The target is the bacterial transcriptional regulator MntR.

Target sequence: MGELSSKLEDYLEAILVVQREKKVARVKDLAEILMVRPPTVNSAIKKLERLGLVEHQNYGYISLTPKGEEIARCVYERHKTLLDFLVRVLEVDPKKALAQACGMEHSINEFTRNRIQALSEFFACKPEILKLWRQFCDERKEENNSCGGGEP

Starting minibinder sequence: MSSDEGLSASEKRLVKNIEETIKEIKKELKDNKDGKMSRKKYRKLFRLKHILKDIVKEIRKQN

Here is the predicted structure of the unmutated complex.
Amino acid sequence: MGELSSKLEDYLEAILVVQREKKVARVKDLAEILMVRPPTVNSAIKKLERLGLVEHQNYGYISLTPKGEEIARCVYERHKTLLDFLVRVLEVDPKKALAQACGMEHSINEFTRNRIQALSEFFACKPEILKLWRQFCDERKEENNSCGGGEP
Amino acid sequence: MSSDEGLSASEKRLVKNIEETIKEIKKELKDNKDGKMSRKKYRKLFRLKHILKDIVKEIRKQN
């Protein structure tokens, strides 16, 4: 199976997010979120259906197949990786982290992204280590104003 | 007033900052329903809003 286009990946992710928030996804919900008109959504959904990634349900609802959900979750987690690392691990101001995550995503390769994700998971599994890391950062900031004195 | 009981002081500050950022993103998305924001920026903000909500959940779940 070849790589899915980034546009179709955006649709899968949008379906996942809408389902988590509203239980069901409708064409109008996707059109609003993706800022496209309903015929564009319908065209993308037909492509995804041919690939076995989505299904039409009763009442015009759209659902992810198991394969579609797996891909959508991968896409969502790929986008979450950098923001989660910046905010939760590095304690970067969430407002500043949005732009930084975007810039980093364009600049890093898959290996680097996977290692950042692994590091975030390591800290999630070992909260005592995360506490020590944060204490180290606080101590370093107090001792070195030239490098650690910047705003988060 | 004790909904975040069990969070450290730093975690409480982080959650507060994240929730303020979510609120600002919601406002930007609402104010843009007439389409001045680029499609790419709109989609990015919507995605990031939901990711931030998940991060708050994870912080609270681990306590």

Every structure and binding outcome here is a computed prediction, and none has been checked by experiment.

The first trial makes Arg47His in the starting design, which serves as the current lead. On the binder's second helix, Arg47 forms salt bridges with the target's Asp10 and Glu13 and a hydrogen bond with its His79. The variant's interaction is predicted to lose strength against the current lead. Histidine only rests against Glu13, probably because it is too short and too weakly charged to tie those three residues together.

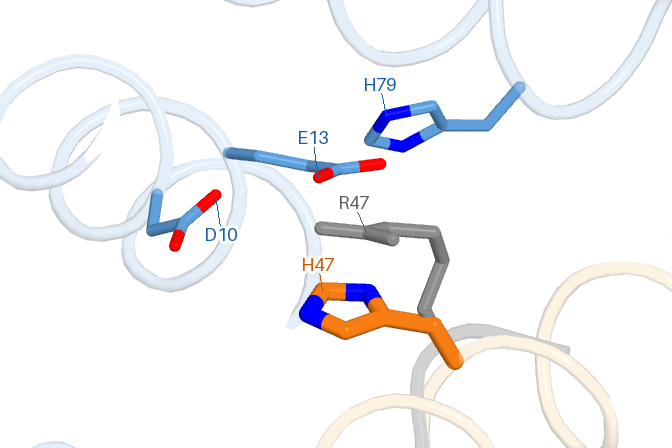
Arg47His beside target Asp10, Glu13 and His79, with the old side chain gray, the new one orange and target residues blue. Throughout, dashed lines are the polar contacts of just the one model drawn; the text goes by what most predictions agree on, which may be fewer bonds.

Next comes Tyr42Glu+Lys44Ser, on the same helix. Tyr42 lies against the target's Ile33 and Met35, and Lys44 against its Cys102. Once the pair is introduced, the predicted interaction weakens sharply. No reliable bound arrangement emerges, so there are no new contacts to read. A carboxylate may sit badly beside those greasy residues, but the effects of the two substitutions cannot be separated.

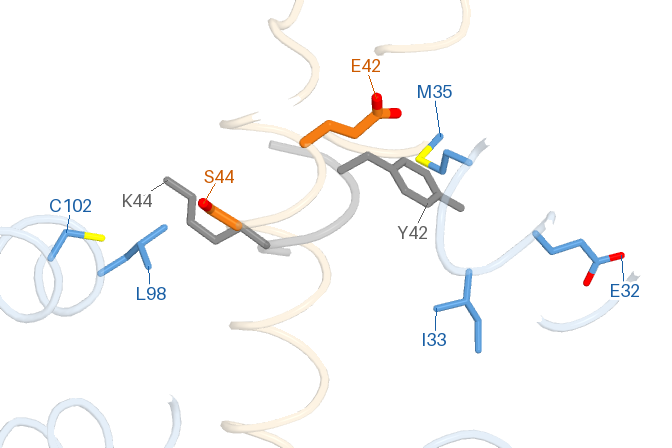
Tyr42Glu+Lys44Ser near target Ile33, Met35 and Cys102.

Arg47Tyr returns to the arginine that links the target's Asp10, Glu13 and His79. The model gives impaired binding. Tyrosine lies against target Glu13 and Val17, but both salt bridges and the hydrogen bond are gone. Together with the histidine result, this suggests that a ring is a poor replacement for a long, positive side chain at this acidic spot.

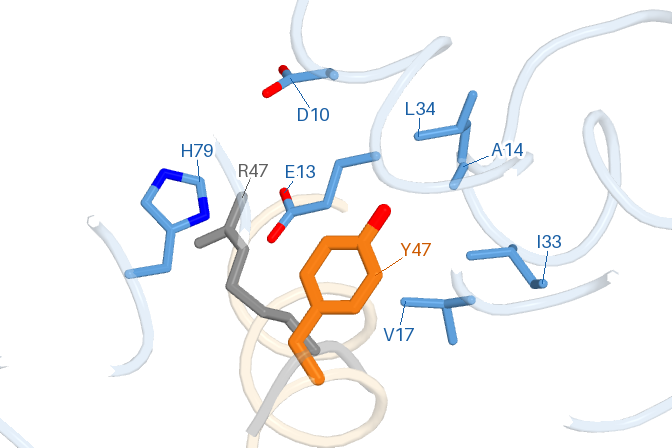
Arg47Tyr with target Asp10, Glu13, Val17 and His79.

Arg43Ala trims a side chain one turn earlier, which leans on the target's Leu34 and hydrogen-bonds to its backbone. The predicted effect is to weaken binding. Alanine makes no lasting contact with the target, so this position seems to need enough side chain to reach across the gap.

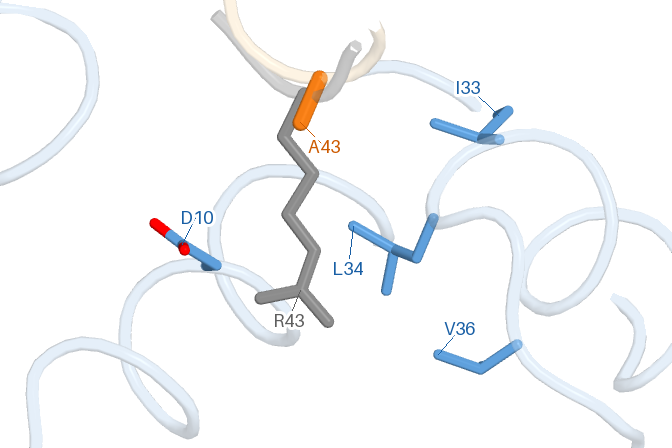
Arg43Ala near target Asp10, Ile33 and Leu34.

On the binder's first helix, Glu24Asp shortens an acid that pairs with the target's Lys95. Here the prediction is essentially no change in binding, and the substitution is not kept. Aspartate still makes the salt bridge, which suggests that either length will do. Elsewhere, binder Ser10 gains a hydrogen bond to target Glu91, and binder Gln62 slips off target Ala124.

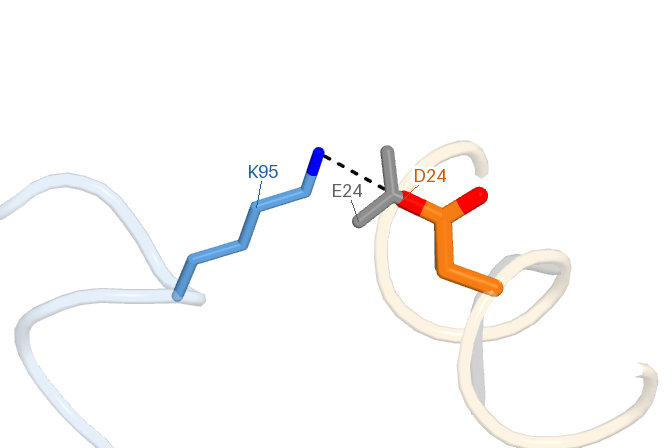
Glu24Asp opposite target Lys95.

Phe46Met+Asp54Tyr alters two positions on the second helix. Phe46 covers the target's Val17 and Ile33, while Asp54 makes a salt bridge with its Arg20 and a hydrogen bond with its Tyr76. The variant's modelled interaction is weaker than that of the current lead. Methionine keeps only Ile33, and tyrosine trades both of the aspartate's partners for packing and a hydrogen bond with target Lys80. Binder Ile51 also loses its packing against Tyr76. Either substitution could be responsible.

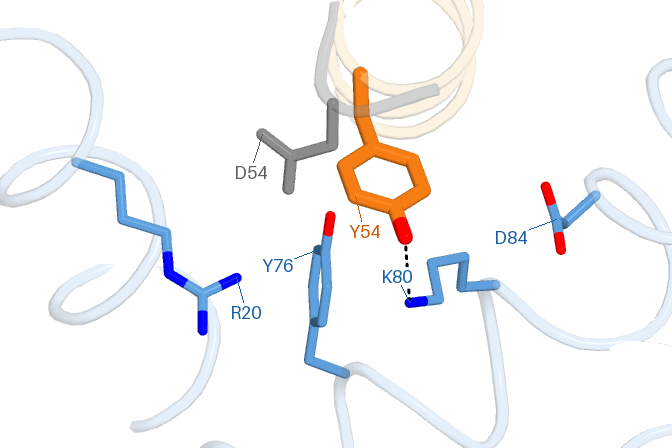
Asp54Tyr among target Arg20, Tyr76, Lys80 and Asp84.

In Tyr42Gly+Glu58Phe, the first substitution removes the ring that rests on the target's Ile33 and Met35. The second replaces an acid that pairs with target Lys80 but also sits near the like-charged Asp84. With both in place, the predicted interaction persists at about the same strength, and the current lead stays. Glycine only grazes Met35, while phenylalanine settles against target Arg88 and Ala124. Gains and losses may cancel, but the ring at 42 appears dispensable, at least in this combination.

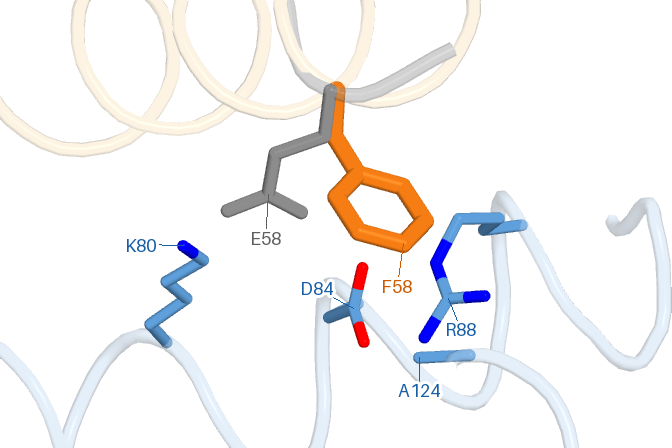
Glu58Phe with target Lys80, Asp84, Arg88 and Ala124.

Phe46Arg puts a charge in place of the ring lying on the target's Val17 and Ile33. The model returns severely impaired binding, with no dependable placement of the binder. Target Glu21 is nearby, but the surface under this residue is hydrophobic, and burying a guanidinium group against it is probably too costly.

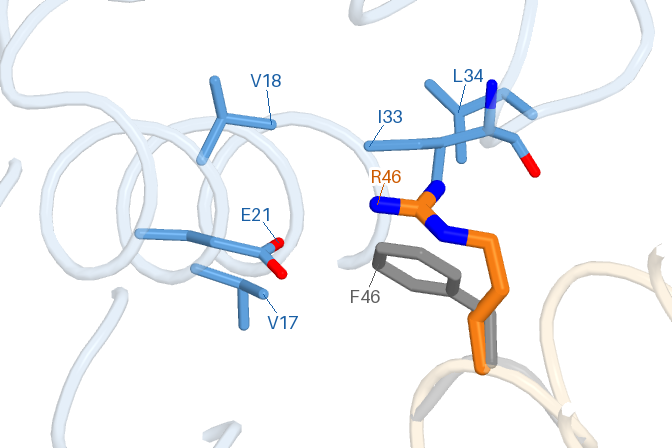
Phe46Arg laid onto the earlier design's pose, near target Val17, Val18, Glu21 and Ile33.

Leu48Ile moves the branch point of a side chain that touches the target's Leu83 and Leu98. This is predicted to leave binding much as it is, and it is not carried forward. Isoleucine holds on to Leu98 alone, while binder Glu58 picks up a salt bridge with target Arg88. The exact fit of leucine does not seem critical here.

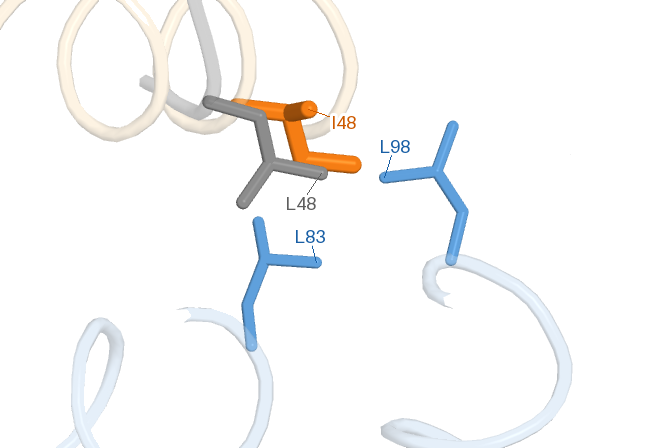
Leu48Ile facing target Leu83 and Leu98.

Asp54Asn swaps an acid for an amide of similar size at the position that engages the target's Arg20 and Tyr76. The prediction this time is reduced binding. Asparagine loses the salt bridge and the hydrogen bond and merely brushes Tyr76. Since the shape hardly changes, the negative charge is likely what counts, which may also explain part of the loss in the variant carrying Asp54Tyr.

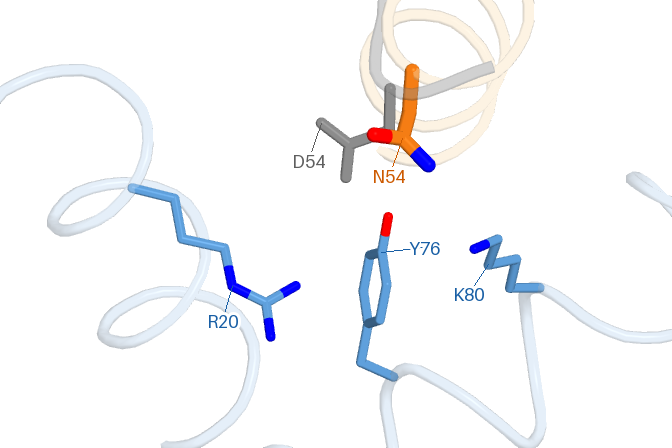
Asp54Asn beside target Arg20, Tyr76 and Lys80.

Glu58Asp takes one methylene out of the acid that pairs with the target's Lys80 and lies close to its Asp84. The variant's interaction is predicted to gain strength, and it becomes the current lead. Aspartate keeps the Lys80 salt bridge but no longer crowds Asp84. The shorter side chain plausibly preserves the attraction while easing the repulsion.

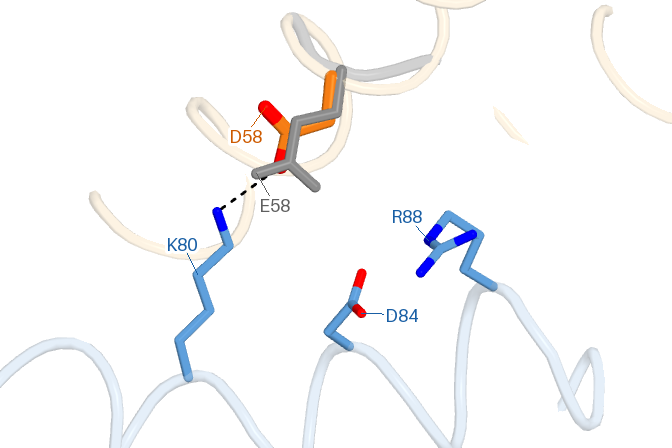
Glu58Asp with target Lys80, Asp84 and Arg88.

Leu52Phe+Ile55Gln is made on that background, where both of the old residues touch the target's Leu83 and Ile55 also meets its Asp84. With these two substitutions, the computed interaction weakens, and neither is kept. Phenylalanine retains Leu83 and reaches target Pro94. Glutamine hydrogen-bonds to Asp84 and the Leu83 backbone and touches target Val87. The added contacts do not explain the decline, though the ring may be too bulky or the amide too polar.

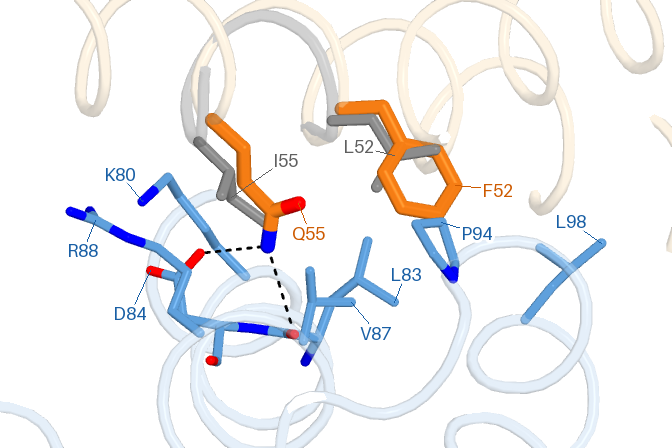
Leu52Phe+Ile55Gln near target Leu83, Asp84, Val87 and Pro94.

Leu52Pro+Asp58Asn again replaces the leucine on the target's Leu83, and also neutralizes the partner of its Lys80. The modelled result is greatly impaired binding, and no trustworthy complex forms. Proline cannot donate a backbone hydrogen bond and may well distort the main binding helix, while asparagine cannot make a salt bridge. How much each contributes is unresolved.

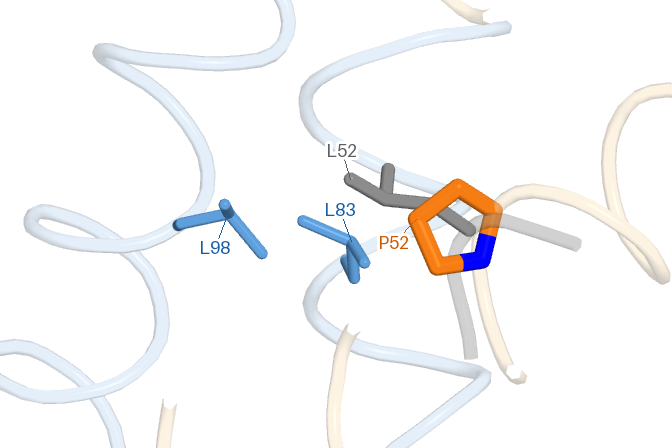
Leu52Pro near target Leu83 and Leu98.

Arg43Phe+Phe46Tyr revisits the arginine on the target's Leu34 and the ring on its Val17 and Ile33. The pair is predicted to strengthen binding, and both substitutions join Asp58 in the current lead. Phe43 gives up the backbone hydrogen bond but nestles among target Asp10, Glu13, Ala14, Ile33 and Leu34. Tyr46 keeps the old hydrophobic contacts and adds a hydrogen bond to target Glu21. Fuller packing and a well-placed hydroxyl could both help, and neither is tested alone.

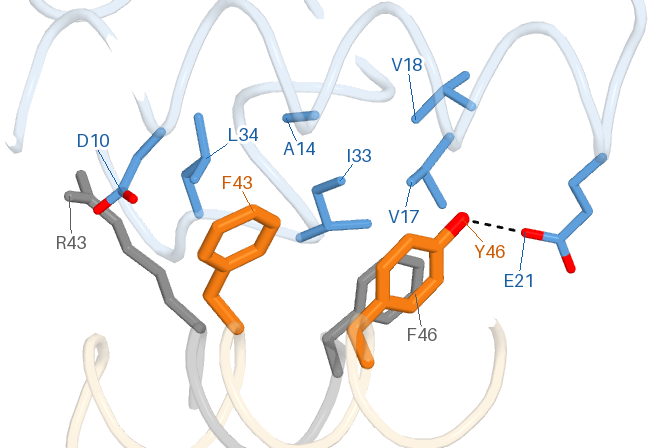
Arg43Phe+Phe46Tyr with target Asp10, Ala14, Val17, Glu21, Ile33 and Leu34.

Leu48Asn introduces a polar side chain where leucine meets the target's Leu83 and Leu98. The prediction is enhanced binding, so Asn48 is carried into the current lead. Asparagine touches the same two leucines, which does not explain the gain. The binder may settle a little differently: its Asn17 and Ile18 gain contact with target Pro94, and its Arg47 meets target Tyr76. On the other hand, the salt bridges from binder Arg47 to target Asp10 and from binder Lys49 to target Glu21 are lost.

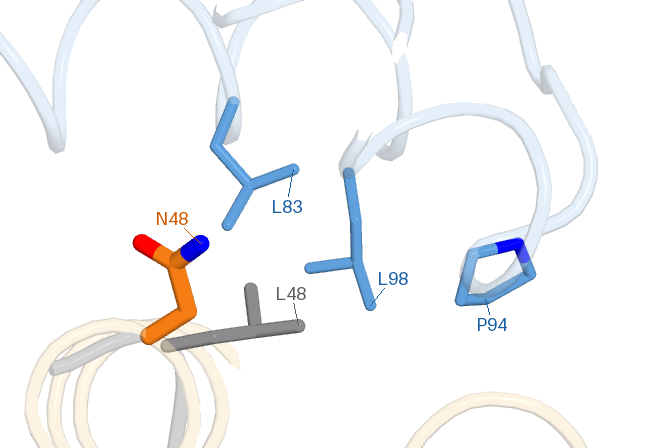
Leu48Asn near target Leu83, Pro94 and Leu98.

Ile55Gln is now tried alone, at a point where the isoleucine lies against the target's Leu83, Asp84 and Arg88. The variant's predicted interaction falls below that of the current lead. Glutamine again hydrogen-bonds to Asp84 and the Leu83 backbone and touches target Val87. However, binder Ile59 leaves Arg88, and binder Asp58 comes close to the like-charged Asp84. The new hydrogen bonds apparently do not repay the disturbed packing, and this may also have hurt the earlier pairing with Leu52Phe.

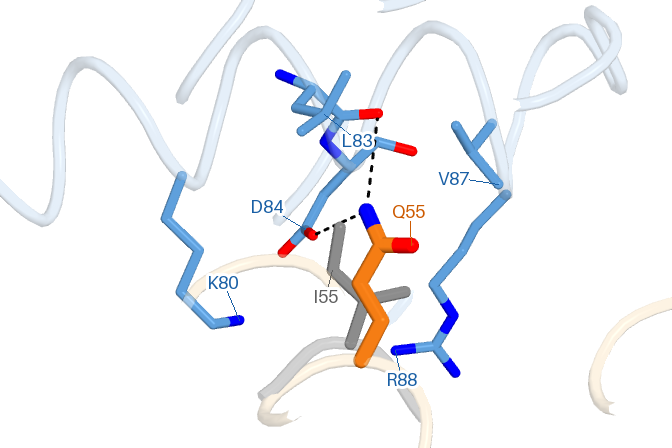
Ile55Gln among target Leu83, Asp84, Val87 and Arg88.

Back on the binder's first helix, Asn17Ser shrinks a residue that touches the target's Pro94. After this substitution the modelled interaction is about the same, and the current lead is retained. Serine makes the same contact, so the amide probably contributes nothing specific.

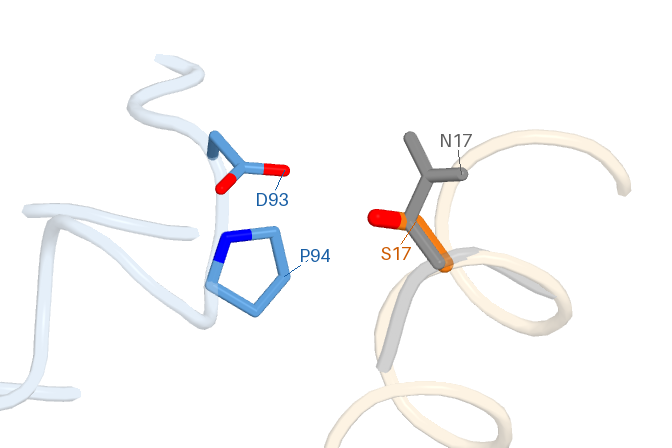
Asn17Ser next to target Asp93 and Pro94.

Asp54Glu lengthens the acid that engages the target's Arg20 and Tyr76. The model shows essentially unaltered binding, and aspartate stays. Glutamate keeps both partners and adds a salt bridge with target Lys80, but the backbone hydrogen bonds from binder His50 and Ile51 to Tyr76 disappear, as does the contact of binder Ile55 with target Leu83. These changes may offset one another, and charge seems to matter more than length at this position.

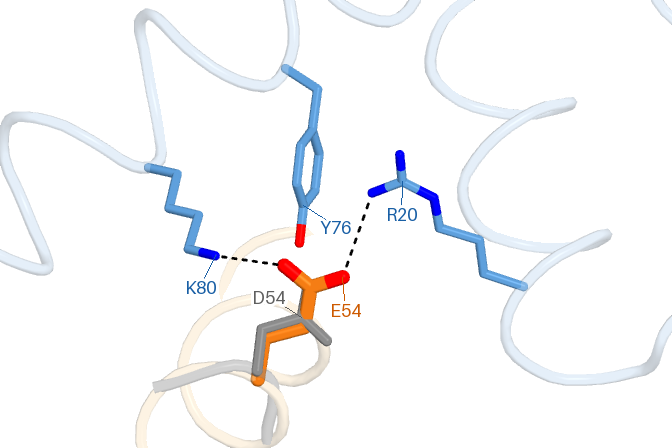
Asp54Glu with target Arg20, Tyr76 and Lys80.

The best design overall carries Arg43Phe+Phe46Tyr+Leu48Asn+Glu58Asp. It is predicted to bind far better than the starting design, and its interface is modelled with confidence.

Final sequence: MSSDEGLSASEKRLVKNIEETIKEIKKELKDNKDGKMSRKKYFKLYRNKHILKDIVKDIRKQN

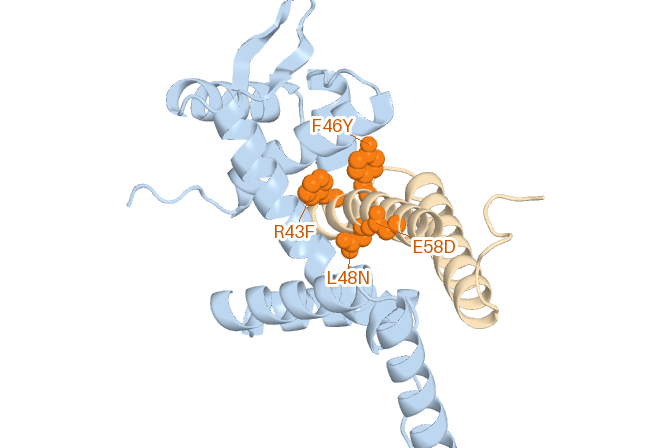
The final complex, with the target pale blue, the binder pale orange and the side chains that differ from the start shown as orange spheres.

Against MntR, the predictions favor a binder whose second helix carries most of the interface, with hydrophobic packing interleaved with matched charges. They favor aromatic rings at 43 and 46 over the target's Ala14, Val17, Ile33 and Leu34, best seen as the Phe43 and Tyr46 pair, whose hydroxyl reaches target Glu21. Position 47 does best as arginine, engaging target Glu13 and His79. Position 54 needs an acid of either length for target Arg20 and Tyr76, and 58 prefers the short aspartate, which can reach target Lys80 while staying clear of Asp84.

Around the target's Leu83, the favored design keeps binder Ile51, Leu52 and Ile55, although only 55 is tested alone. Asparagine is preferred to leucine at 48, for reasons the contacts leave unclear. The first helix adds support on target Val87, Pro94 and Lys95, and it tolerates serine at 17 and either acid at 24.

The predictions argue against arginine at 46, alanine at 43, histidine or tyrosine at 47, a neutral residue at 54 and glutamine at 55. Proline at 52 and Tyr42Glu+Lys44Ser are also best avoided, though the evidence for each comes from a double substitution. Extra hydrogen bonds or salt bridges do not by themselves improve predicted binding, and they seem to help only when the surrounding packing survives.